# Substitutions in a nanobody against dephospho-CoA kinase

Target, dephospho-CoA kinase from Opitutae: MSRQKKIFQGLLESDSLAMITSMCPFPGKSVVGLTGGIACGKSAALEIFLKNGWEAISTDQLAAEILATDQTVREQLLGRWKNEVFDERGIVDKRRIAEIVFTEARERSWLEGVLHPLIREAWREKIKSTDQSLFVVEIPLLFENDLQSHFVRTISLFASRELQHQRLLERGLSDHQANARIDSQMAPERKAELADVVLLGSGSLEFLERQVLLFLNAFSEKQPQP

Starting nanobody (VHH): QVQLVESGGGLVQAGGSLRLSCAASGSISSLLSVGWYRQAPGKQREVVATSNSDGTTNYADSVKGRFTISRDNDKNTVDLQMNNLKPEDTADYYCRATKEKFPSLFKDYWGQGTQVTVSS

The site includes the target's helical residues D60 and Q61, a basic patch at K94 and R95, and a stretch from E170 to R181 that runs from one helix through a loop into another. The starting binder reaches all three through CDR3, while CDR1, CDR2 and the framework meet target residues E170 to L173. Numbering is sequential along each chain and follows no antibody scheme.

All structures and outcomes here are computed, not measured. Each mutant is compared with the baseline, the best design up to that point.

## N52A

With N52A in CDR2, predicted binding is much stronger, and the mutant becomes the baseline. The asparagine lies against target G172, whereas alanine meets target S174. Binder S33 and Y37 gain hydrogen bonds to the target backbone at R171 and E170, respectively, although binder L32 leaves target R171 and G172. The smaller side chain probably lets the binder settle differently against this loop.

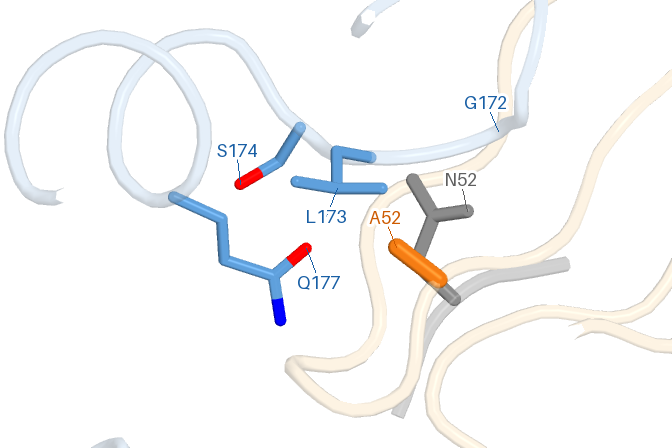
N52A near target G172, L173 and S174, with the old binder laid onto the new pose, the old side chain gray, the new one orange and target residues blue. Dashes in these pictures mark polar contacts in a single prediction; the text counts only contacts that most of the models share.

## K101L and F106L

The CDR3 pair K101L and F106L improves the modelled interface and is carried forward. Binder L106 gives up the phenylalanine's contacts with target I38 and L168, but stays against R171 and L173 and adds a hydrogen bond from its own backbone to R171. Binder L32 gains contact with target R181. Position 101 only grazes target A64 and K94 with either side chain, but the two substitutions' contributions cannot be separated.

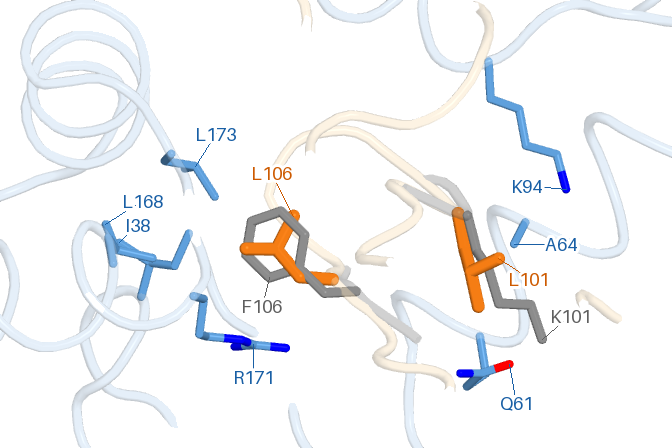
F106L and K101L with target I38, A64, K94, L168, R171 and L173.

## L32V

L32V in CDR1 leaves predicted binding about the same, so the baseline keeps leucine. Valine retains the contact with target L173 but no longer reaches R181, suggesting that the latter contact adds little here.

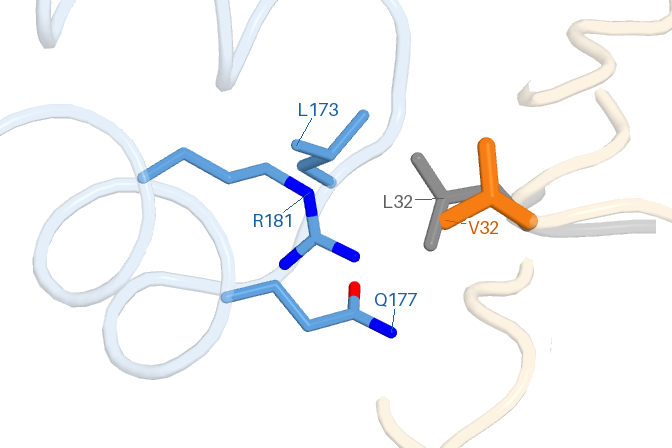
L32V beside target L173, Q177 and R181.

## S104H and L105Q

The mutant carrying S104H and L105Q in CDR3 is expected to be a weaker binder and is set aside. Where serine makes little contact, histidine reaches target D60, P140, L141 and Q185. Binder Q105 bonds to target D60 through its backbone but loses the leucine's contact with Q61, and binder F102 separates from target D60. The added contacts evidently do not outweigh the costs of this pair.

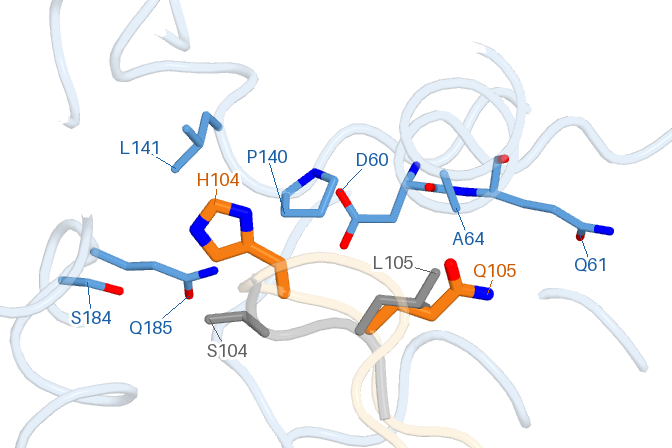
S104H and L105Q among target D60, Q61, P140, L141 and Q185.

## L101M, L105I and L106N

Together, L101M, L105I and L106N are strongly disfavored by the calculation, and the baseline stands. Binder N106 loses the leucine's packing against target R171 and L173 and its backbone hydrogen bond. Binder T98 also loses its bond to target R171, binder I105 misses target Q61, and binder M101 remains peripheral. A polar amide may suit the nonpolar contacts at 106 poorly, though this substitution is not tested alone.

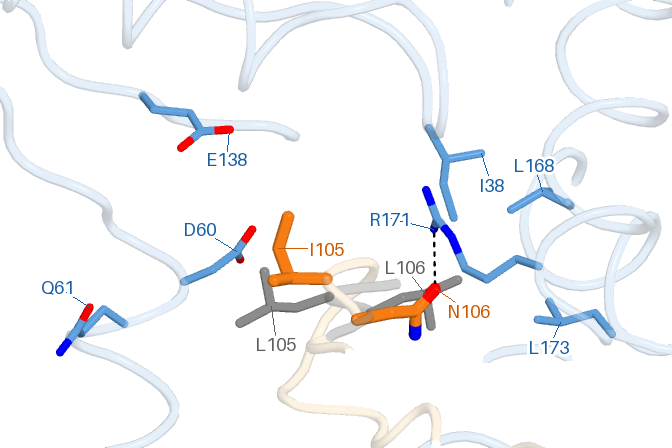
L106N and L105I with target D60, Q61, R171 and L173.

## F102G

Predicted binding is weaker with F102G in CDR3, which is not adopted. The phenylalanine rests against target D60, A63, A64, L67 and L115, whereas glycine only brushes D60. Leaving this largely hydrophobic surface uncovered is a likely cost in this loop, and binder P103 and L106 also lose contact with target V101 and L173, respectively.

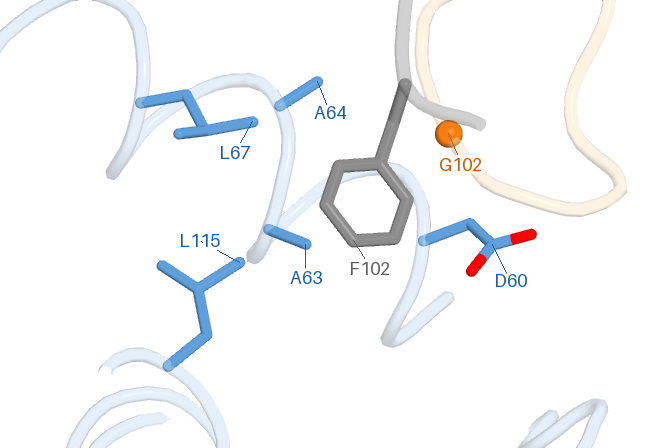
F102G with target D60, A63, A64, L67 and L115.

## L31R and S33A

When CDR1 takes L31R and S33A, the modelled interface deteriorates, so the baseline is unchanged. Binder L31 is at the edge of target R95, and arginine finds no stable partner. Alanine at 33 stays against target G172 but lacks the hydroxyl that bonds to the R171 backbone. The lost bond or the added charge near a basic patch could be responsible.

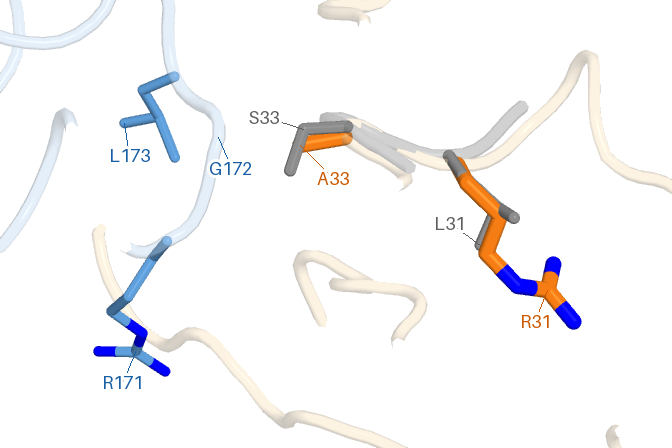
S33A and L31R, shown with target R171, G172 and L173.

## P103L, S104Y and L105S

The calculation favors the combination of P103L, S104Y and L105S, which becomes the baseline. Binder L103 keeps the proline's contacts with target A98, V101 and F102. Tyrosine replaces a loosely engaged serine, lying against target P140, L141 and Q185 and hydrogen-bonding to E112. The binder backbone at 104 and 105 and the new serine's hydroxyl all bond to target D60, while binder E100 gains a salt bridge to target R95. The benefit plausibly comes from combining ring packing with hydrogen-bond donors for the target's acidic groups.

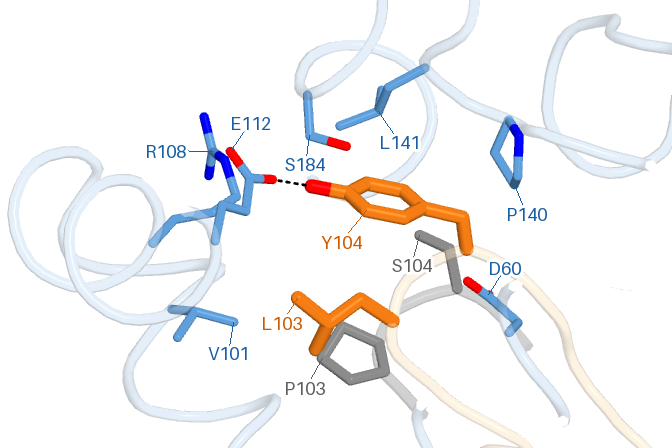
S104Y and P103L among target D60, V101, E112, P140 and L141.

## L101E and Y104Q

L101E with Y104Q gives weaker predicted binding, and neither is kept. Glutamate loses the leucine's contacts with target D60 and Q61 and its backbone bond to K94, perhaps because D60 repels it. Glutamine bonds to target S184 and Q185 but gives up E112, P140, L141 and the backbone bond to D60. The salt bridge from binder E100 to target R95 also disappears.

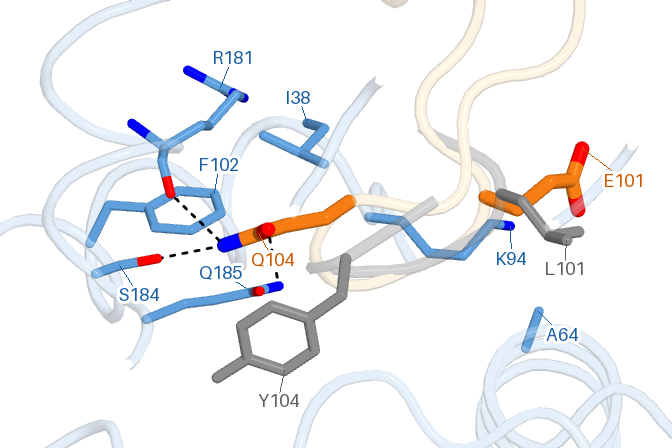
Y104Q and L101E with target A64, K94, S184 and Q185.

## E100V

The CDR3 mutant E100V is expected to be a much weaker binder, and the baseline retains glutamate. Its carboxylate forms salt bridges with target R95 and R181, whereas the short, neutral valine scarcely reaches K94 and R181. As a single substitution, this points to charge pairing as a major support of the modelled interface.

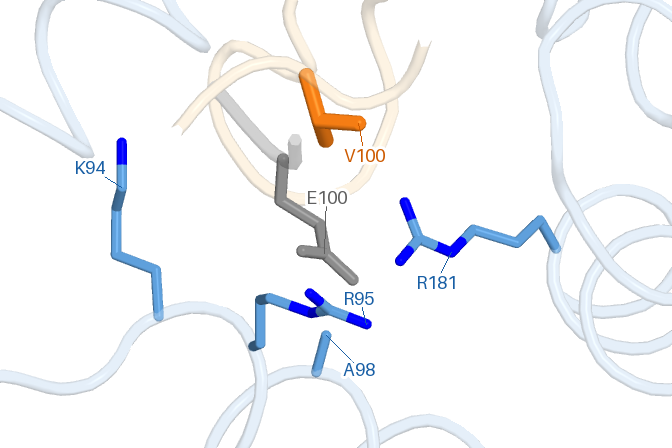
E100V near target K94, R95, A98 and R181.

## F102I and L103D

With F102I and L103D, the modelled interface deteriorates sharply, and both are dropped. Of the phenylalanine's contacts with target D60, A63, L67, L111 and L115, isoleucine keeps only L67. Aspartate leaves the leucine's hydrophobic partners, target A98, V101 and F102, and bonds to target T59 and the D60 backbone. This places it close to the negative charge of D60, so repulsion probably compounds the lost packing.

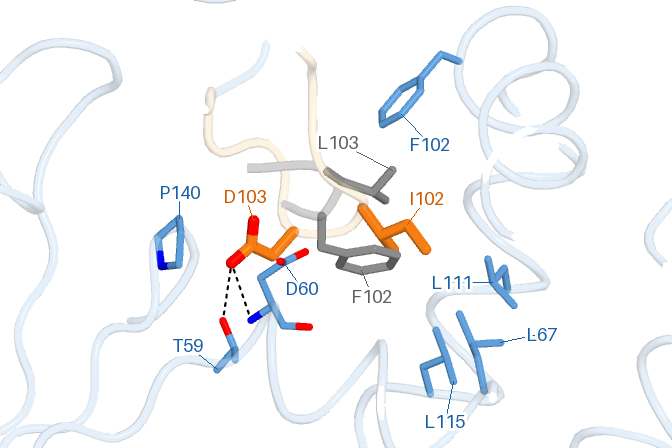
F102I and L103D with target T59, D60, L67, F102, L111 and L115.

## S33A and F102G

Combining S33A and F102G makes predicted binding stronger, and the mutant becomes the baseline. Alanine again loses the bond to target R171 while staying against G172. Glycine gives up the ring's packing, but the binder backbone at 102 and 103 now bonds to target D60. Binder L103 moves from target V101 and F102 to L111, which the ring previously covered.

F102G alone is disfavored in the earlier loop, where position 103 is proline. Leucine, unlike proline, has a backbone NH to donate and may take over the vacated surface. This could explain the reversal, although a contribution from S33A cannot be excluded.

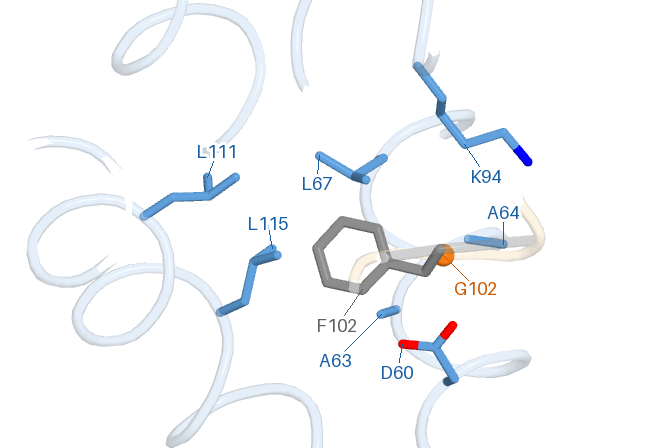
F102G with target D60, A63, L67, L111 and L115.

## L32N and S51R

The calculation strongly disfavors L32N in CDR1 with S51R in CDR2, leaving the baseline in place. Asparagine loses the leucine's packing against target L173 and R181. Binder S51 lies just within reach of target G172, while arginine makes no lasting contact. Binder A33 and T50 also leave target G172, and binder Y37 loses its bond to the target E170 backbone, suggesting a disturbed fit along the loop.

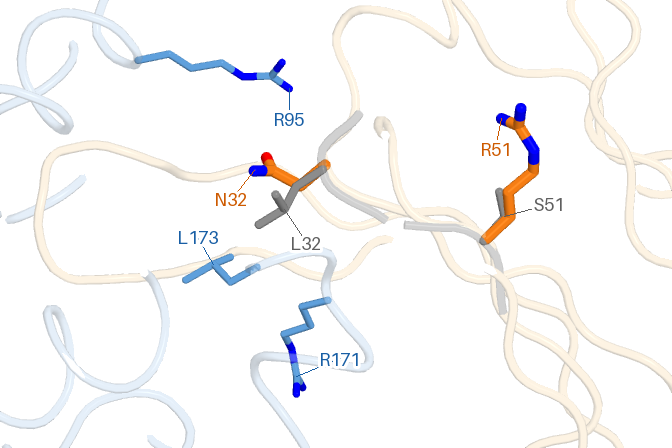
L32N and S51R with target R95, R171 and L173, the old binder laid onto the new pose.

## D54Q

For D54Q in CDR2, predicted binding is much weaker, and aspartate stays. Its hydrogen bond to target S174 is lost, and glutamine only skims target R95. Contacts around target E170 and G172 rearrange much as in the preceding mutant, so the short aspartate may help hold CDR2 in position.

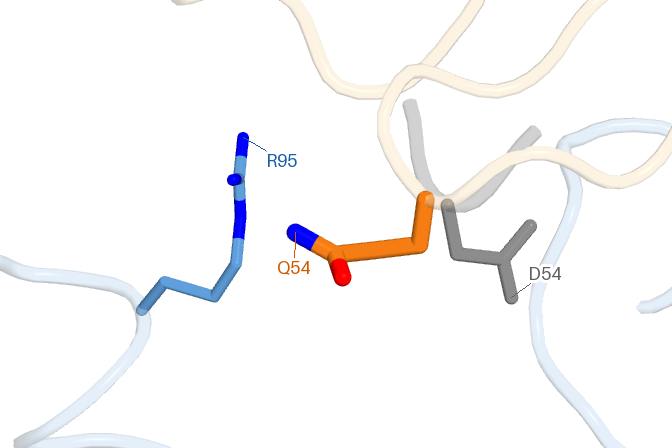
D54Q with target R95, the old binder laid onto the new pose.

## The resulting design

The best design carries S33A, N52A, K101L, F102G, P103L, S104Y, L105S and F106L. It is expected to be a much stronger binder than the starting nanobody, and its interface is predicted with confidence.

Final sequence: QVQLVESGGGLVQAGGSLRLSCAASGSISSLLAVGWYRQAPGKQREVVATSASDGTTNYADSVKGRFTISRDNDKNTVDLQMNNLKPEDTADYYCRATKELGLYSLKDYWGQGTQVTVSS

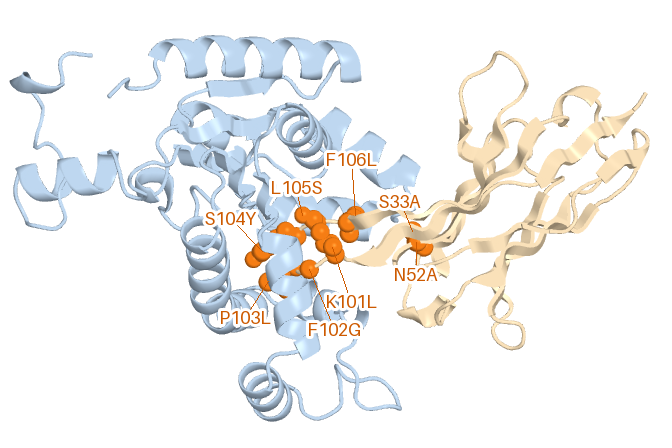
The whole final complex, with the target pale blue, the binder pale orange and side chains that differ from the start as orange spheres.

## What the predictions favor

Along the target's E170 to S174 stretch, the predictions favor a small residue at binder position 52, a hydrogen-bonding aspartate at 54, and aliphatic side chains at 32 and 106 against target L173. The target's arginines take acidic partners: binder E100 pairs with R181, and binder D108, which is never varied, with R171.

Around target D60, the favored CDR3 offers backbone hydrogen bonds from positions 102 to 105. Leucines at 101 and 103 supply packing, serine fits at 105, and tyrosine at 104 spans target E112, P140 and L141, although these preferences come from combined substitutions. Glycine at 102 is favored only in the design that also has the remodelled 103 to 105 segment and S33A.

The calculations argue against removing the charge at 100 or replacing the aspartate at 54 with glutamine. With less certainty, they also disfavor acidic residues at 101 or 103 near target D60, asparagine at 32 or 106, and unpartnered arginines at 31 or 51.